# Mutating an antibody against the cold shock-like protein CspA

The target is CspA, a small cold shock-like protein from Pseudomonadota.

Target sequence: MTTSTQTGTVKFFNATKGFGFIAPQDGSKDVFVHISAVERAGLGTLNENQKVSFDTERGDNGKISATNLKAL

Its binding site includes aromatic strand residues (F12, F19, F21, F32, H34), a loop carrying A15, T16 and K17, and helical residues S36, E39 and R40. The binder is an antibody Fv, numbered sequentially along each chain.

Starting design: VH: QVQLVESGPEMRKPGESLKISCKTSGYGDRVYLIAWVRQLPGKGLQWMGIIWDYVPKARYHPSVQGHVTMSTDSSLTTAYLQWSSLKASDTGIYYCARFEVPKDRSDDTESWGQGTLVTVSS VL: DIQLTQSPDSLAVSLGERATINCKSSQSLYFSNYKKNFLAWYQHKSGQPPKLLFFWPSNRESGVSDRFSGSGSGTDFTLTIDNLQAEDVALYYCQHELVSLYNFGQGTKLEIK

Predicted starting complex, target first:
């Protein structure tokens, strides 16, 4: 369910549609980030190339999403 | 080319269940969102909610929260709007919209279904 | 909740003249962390699905005539249709386009005088 804390770089964030993707520093698969995770972190938005730390959560479809975002 | 095909007109009585669909063609490795918008008699357009099908999450307008359920199938080709118990006030036209959003900074694409007439009367 | 109020509720304009539709929000739609105003305009003709005209109020959607223009910021937004044509008869809606706050204005009916 929950996994270890990672760091990564925001590839993009689409505020109109409420999602983006984070490229993990370790080169693993890009991680979906929902606008609710950004809101919960108090960040306002995410910017391309912004460095963040985050935990991951695996959904039933095997897709991974970011949780517990923090700006670095 | 993406085409959205909504299910056909429905006639129901209050208290009955109903599930309407919004089917797409041309599927890719993108992020898709499905929004539902309705027009009730004598009213304007009302946004009902949206579902992200990449990581299934739905966000509902408060006026329909708890009254409707939005879902997608596991093949990600069909989105659904359903009621467990219809009310006469649900009579209206229901549109689906699909947003095909690239996983980069490219512009998204917005497509609409033709609308499903739902009539709920005794 | 953010309320969008359009004015007028309906208007009739002669062919070839200018139609102006206003949208006022109860709160600013400008979000400084995004540096954008999150407002869109839609056209809805009877028997057809809604059609996006503008987003981030002044960005024209592909295929929308140059006769249309969108403008405004903060709480006040305007859709303008120059050289009105018969095909422009429709209902027009402003919409808050940030997904967590989506809402439509009440609509404006545009008719030929």

Every structure and binding outcome here is computed; nothing was measured. Each trial mutates the template, meaning the best design so far.

## Trial 1: Heavy-chain Y54L, D104N and D108Y

Y54 in CDR-H2 lies against target F21, F32 and K63, and its backbone hydrogen-bonds to N61. In CDR-H3, D104 grazes target F12 and D108 forms a salt bridge with target K17. Is this variant expected to retain less affinity than the template?

Prediction: Yes, far less. No reliable pose emerges. Losing an aromatic ring and a charge pair could both hurt, but their effects cannot be separated.

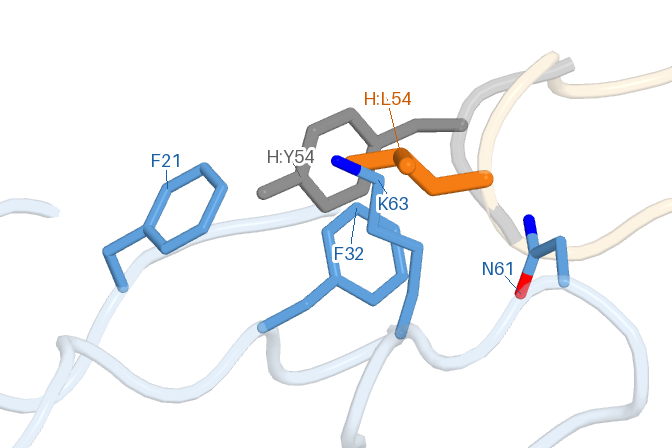
Heavy-chain Y54L overlaid on the template's pose near target F21, F32, N61 and K63, with the old side chain gray, the new one orange and target residues blue. In every panel, a dashed line is a polar contact in that particular model; the description keeps to bonds found in a majority of the models.

## Trial 2: Heavy-chain V31I and R59S, light-chain Y34S

Heavy-chain V31 rests on target F19 and F21, heavy-chain R59 pairs with target E39, and light-chain Y34 touches target A15. If built, would this variant be expected to outbind the template?

Prediction: Probably not; it would fall far short. The complex cannot be modelled with confidence. Serine cannot replace arginine's charge or tyrosine's bulk, though any of the mutations might be responsible.

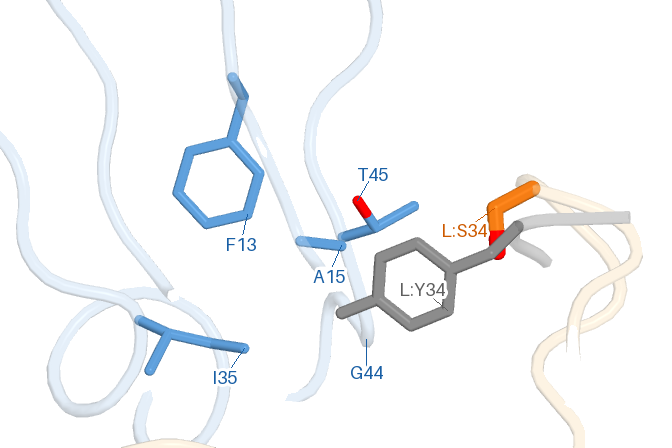
Light-chain Y34S near target F13, A15, I35 and T45.

## Trial 3: Heavy-chain D104I

D104 makes only glancing contact with target F12. Should replacing it with isoleucine be avoided?

Prediction: Yes, modelled binding drops sharply, and no dependable pose remains. So faint a contact does not explain this. Aspartate may help CDR-H3 hold its shape.

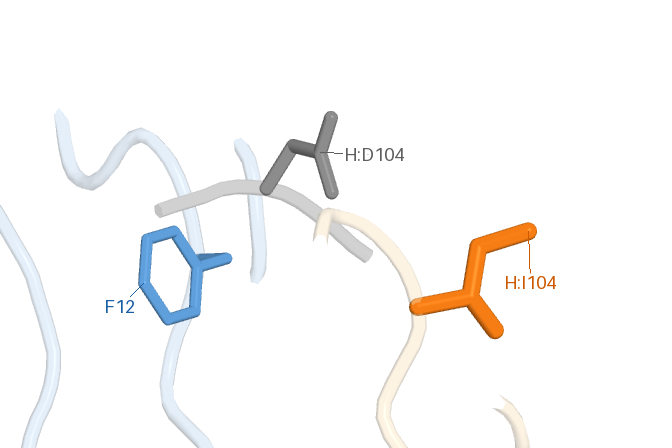
Heavy-chain D104I overlaid on the template's pose beside target F12.

## Trial 4: Heavy-chain D104G, light-chain E97T and L98T

Heavy-chain D104 skims target F12. In CDR-L3, E97 skims target T16 while L98 sits against target A15. Is the predicted effect on affinity positive, negative or null?

Prediction: Strongly negative. G104 and T97 keep their faint contacts, but T98 makes no lasting one. Light-chain V99 reaches target I35 yet loses its backbone hydrogen bond to T16, and heavy-chain K57 leaves target H34. Lost hydrophobic packing or a looser CDR-H3 could contribute.

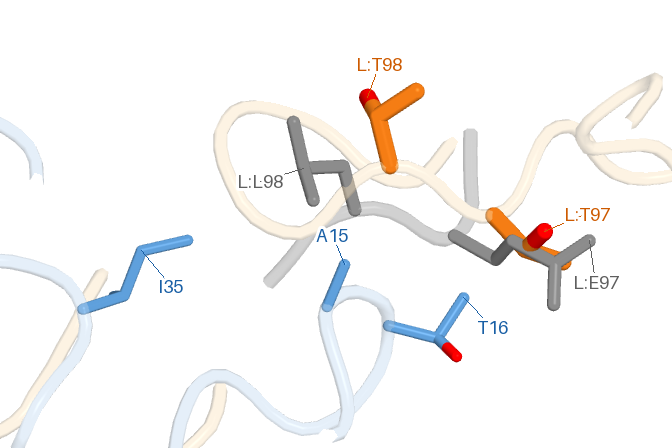
Light-chain L98T and E97T near target A15, T16 and I35.

## Trial 5: Light-chain F38Y

F38 in CDR-L1 brushes target A15 and T16. With a hydroxyl added to its ring, is less affinity expected?

Prediction: Yes, it retains less. Y38 settles against target T16, so closer contact is not necessarily better. The hydroxyl may be partly buried without a partner, although the contacts leave the cause open.

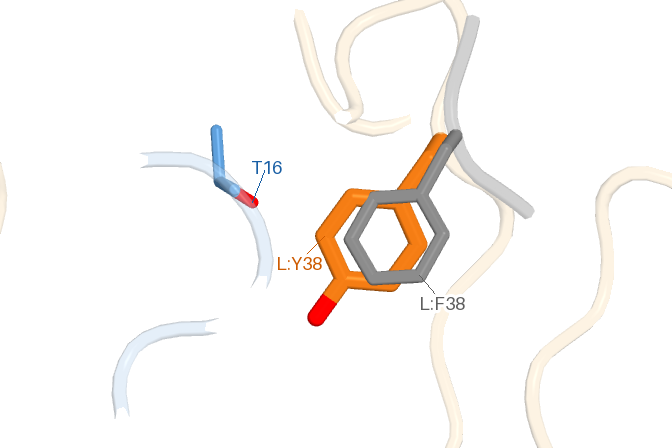
Light-chain F38Y beside target T16, with the old binder overlaid on the new pose.

## Trial 6: Heavy-chain W52H

W52 in CDR-H2 hydrogen-bonds to the backbone of target K17 and covers K17, G18, F19 and H34. Would a histidine version be expected to beat the template?

Prediction: Probably not; it would trail by a wide margin. H52 keeps the backbone bond, still touches F19 and H34, and adds a hydrogen bond to H34, but stops packing against K17 and G18. Elsewhere, new contacts reach target N14 and N61, while heavy-chain K57 and R105 lose target H34 and E48, respectively. Extra hydrogen bonds apparently cannot replace tryptophan's broad surface.

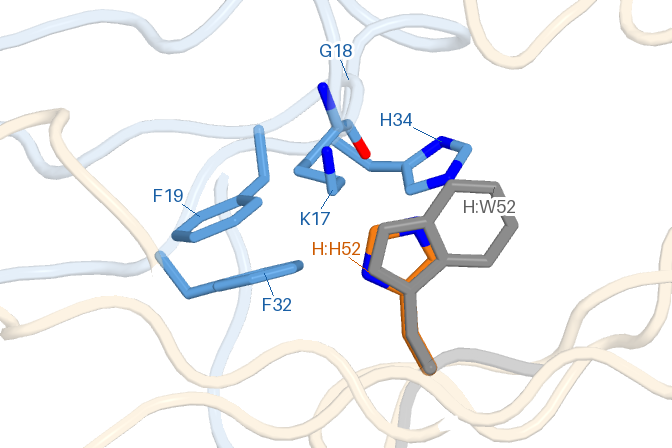
Heavy-chain W52H among target K17, G18, F19, F32 and H34.

## Trial 7: Heavy-chain W52Y and Y54E, light-chain V99E

Heavy-chain W52 spans target K17 to F19 and H34, and heavy-chain Y54 meets target F21, F32 and K63. Light-chain V99 touches target T16 and K17, bonding to T16 backbone to backbone. Should this combination be avoided?

Prediction: Yes, computed binding falls steeply. The model finds no convincing pose. Burying glutamates where less polar side chains sat is a plausible cost, though no mutation is isolated here.

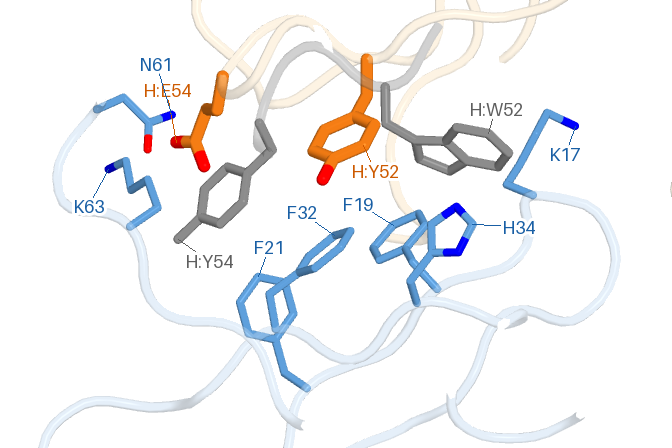
Heavy-chain W52Y and Y54E overlaid on the template's pose near target K17, F19, F21, F32 and H34.

## Trial 8: Heavy-chain R59Q

R59 in CDR-H2 forms a salt bridge with target E39. Glutamine is polar but uncharged. Is its predicted effect positive, negative or null?

Prediction: Negative, and large. The binder has no trustworthy placement, which suggests that hydrogen-bonding ability alone cannot replace a long, positive side chain facing E39.

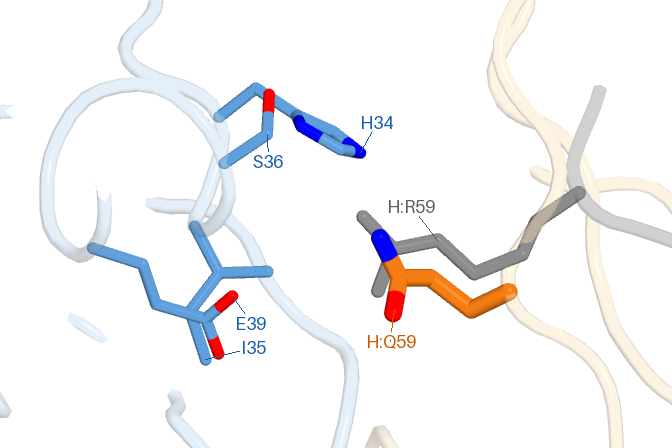
Heavy-chain R59Q near target H34, I35, S36 and E39.

## Trial 9: Heavy-chain V31W

V31 in CDR-H1 nestles against target F19 and F21. Is a tryptophan here expected to leave less affinity than the template has?

Prediction: Yes, much less, with no credible pose. Aromatic rings often pair well, but this space probably suits something as compact as valine.

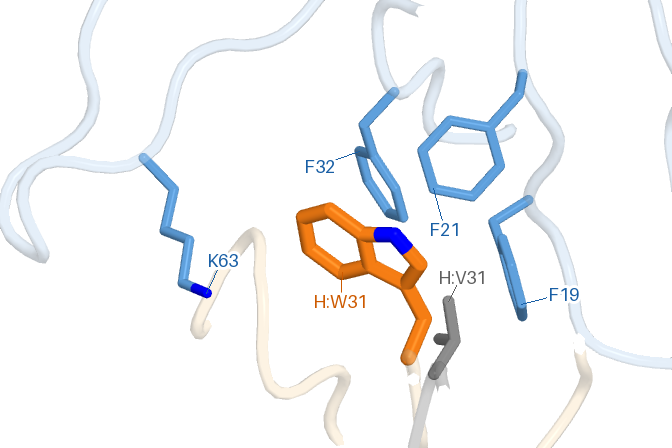
Heavy-chain V31W near target F19, F21, F32 and K63.

## Trial 10: Heavy-chain W52Y

This mutation now comes alone, replacing the tryptophan that covers target K17, G18, F19 and H34. Would the variant be expected to bind better than the template?

Prediction: Probably not; it would fall short, though by less than the histidine version. Y52 keeps the bond to K17's backbone and all the packing except at G18. Among other shifts, heavy-chain D53 gains a salt bridge to target K63 while heavy-chain R105 loses its bridge to E48. Tryptophan ahead of tyrosine ahead of histidine suggests that ring surface matters.

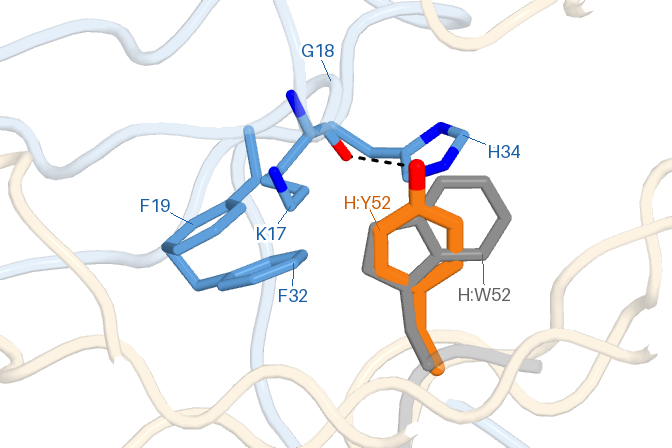
Heavy-chain W52Y among target K17, G18, F19, F32 and H34.

## Trial 11: Light-chain S100N

S100 in CDR-L3 only just reaches target E39. Should asparagine be avoided here?

Prediction: Not necessarily; modelled binding is about the same, and the template stays. N100 hydrogen-bonds to E39, while heavy-chain R105 loses its salt bridge to target E48. The changes may cancel, or the new bond may offer little over bonding to water.

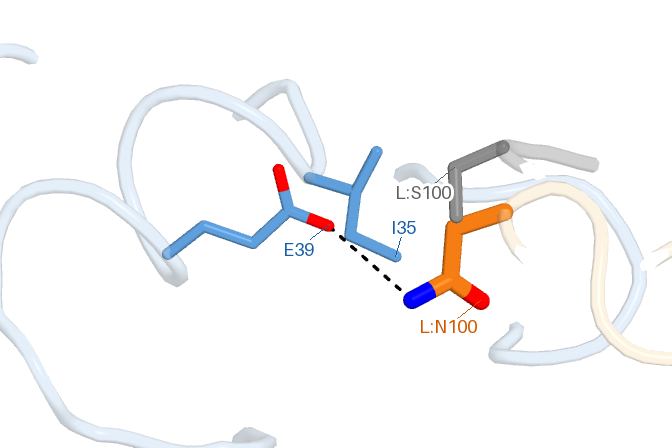
Light-chain S100N near target I35 and E39.

## Trial 12: Heavy-chain R59Y

Tyrosine replaces the arginine paired with target E39, offering a ring and a hydroxyl. Is the expected effect on affinity positive, negative or null?

Prediction: Heavily negative. The pose becomes uncertain, as it does with glutamine. Both replacements lack positive charge, pointing to the salt bridge as the likely requirement.

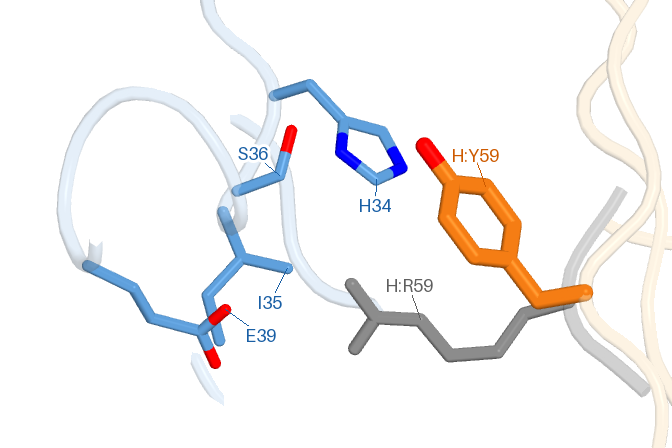
Heavy-chain R59Y overlaid on the template's pose near target H34, I35, S36 and E39.

## Trial 13: Heavy-chain Y54K

Y54 presses its ring against target F21, F32 and K63. Is the lysine variant predicted to retain less affinity?

Prediction: Yes, far less. No clear binding arrangement emerges. Lysine lacks a flat face for the phenylalanines and may be repelled by K63.

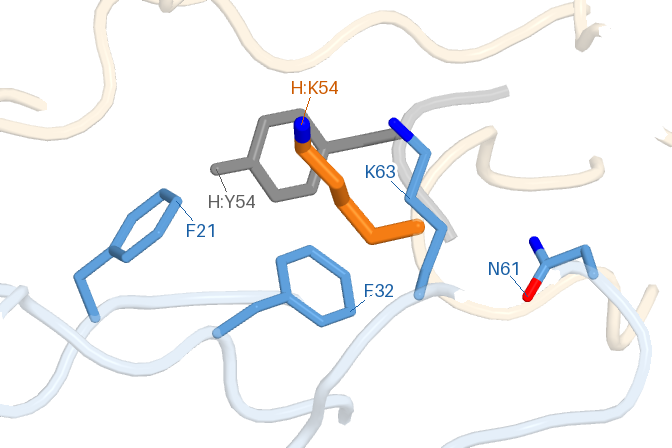
Heavy-chain Y54K near target F21, F32, N61 and K63.

## Trial 14: Heavy-chain F99Y

F99 in CDR-H3 lies along target K17. If the tyrosine variant were built, would it be expected to beat the template?

Prediction: Most likely, yes. Y99 still lies along K17. Heavy-chain S106 now touches target F12 and N14, with a backbone hydrogen bond to N14, while the bonds from heavy-chain R105 to target E48 and light-chain V99 to target T16 disappear. A more polar ring may suit the lysine's surroundings or reposition the loop. F99Y joins the template.

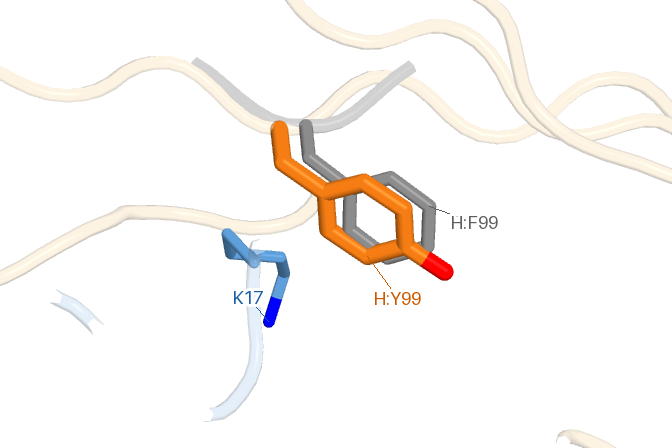
Heavy-chain F99Y beside target K17.

## Trial 15: Heavy-chain K57E and S106G, light-chain E97Q

Heavy-chain K57 touches target H34, heavy-chain S106 contacts target F12 and N14, and light-chain E97 now rests on target T16. Should this set be avoided?

Prediction: No, it boosts computed binding. E57 keeps H34, hydrogen-bonds to S36 and forms a salt bridge with R40. Heavy-chain R59 also gains a hydrogen bond to target S36. G106 makes no steady contact, and Q97 only grazes T16. Placing a negative charge opposite R40 is a plausible explanation, but K57E is never tested alone. All three mutations enter the template.

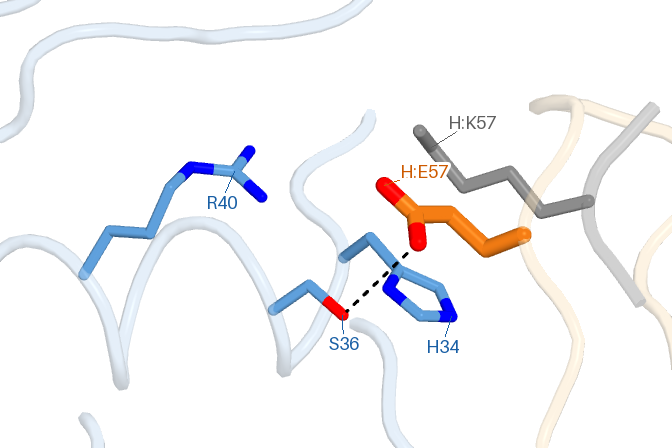
Heavy-chain K57E with target H34, S36 and R40.

## Trial 16: Heavy-chain V31L, Y54F and R105Y

V31 now touches target F19, F21 and F32, and Y54 meets target F21, F32 and K63. R105 lies on target F12 and again pairs with E48. Is the predicted effect positive, negative or null?

Prediction: Negative, by a lot. F54 keeps its packing, but L31 loses steady contact. Y105 touches target F12 and F21 and hydrogen-bonds to D30, giving up E48. The salt bridges from heavy-chain E57 to target R40 and heavy-chain D108 to target K17 also vanish. Poor fit at position 31 and lost charge pairs may share the blame.

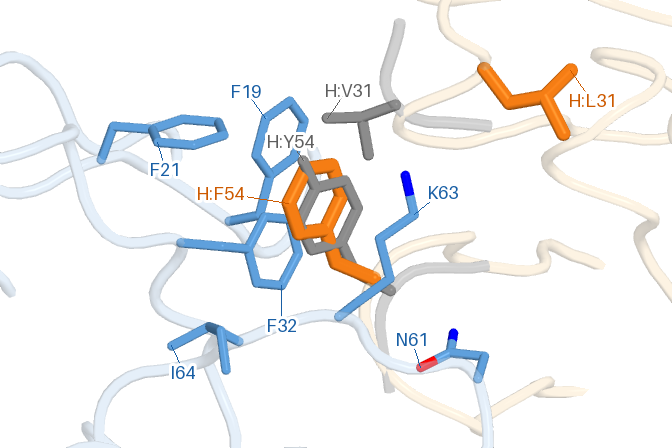
Heavy-chain Y54F and V31L near target F19, F21, F32 and K63.

## The best design and what the target wants

The best design comes from trial 15 and carries heavy-chain K57E, F99Y and S106G with light-chain E97Q. It is predicted to bind better than the start, with moderate confidence in its interface.

Final design: VH: QVQLVESGPEMRKPGESLKISCKTSGYGDRVYLIAWVRQLPGKGLQWMGIIWDYVPEARYHPSVQGHVTMSTDSSLTTAYLQWSSLKASDTGIYYCARYEVPKDRGDDTESWGQGTLVTVSS VL: DIQLTQSPDSLAVSLGERATINCKSSQSLYFSNYKKNFLAWYQHKSGQPPKLLFFWPSNRESGVSDRFSGSGSGTDFTLTIDNLQAEDVALYYCQHQLVSLYNFGQGTKLEIK

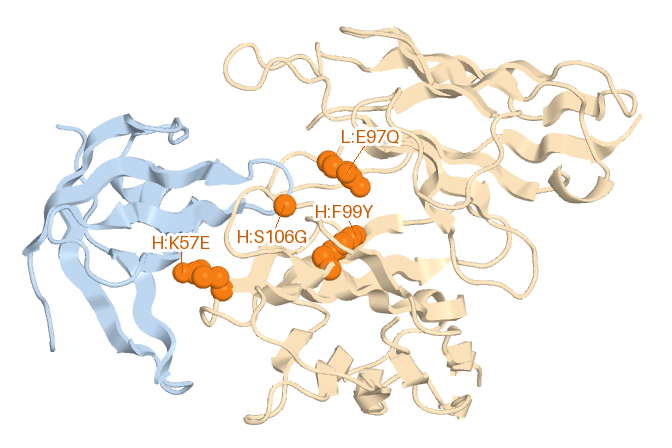
The final complex, with the target pale blue, the binder pale orange and side chains that differ from the start as orange spheres.

The predictions favor closely fitted heavy-chain side chains over the target's aromatic face: compact V31 on F19, F21 and F32, an aromatic ring at 54 on F21 and F32, and large W52 against H34, bonded to K17's backbone.

Around that face, they favor complementary charges. Heavy-chain R59 opposite target E39 has the clearest support, while E57 opposite R40 is supported only in combination. Target K17 is met by heavy-chain Y99, preferred over phenylalanine, and D108. The light chain holds the target's A15 and T16 through Y34, F38, V99 and Y102.

In the heavy chain, the predictions argue against bulk at 31, smaller rings at 52, lysine at 54, neutral residues at 59 and isoleucine in place of D104. In the light chain, they disfavor tyrosine at 38. An added contact alone is no guarantee of better predicted binding.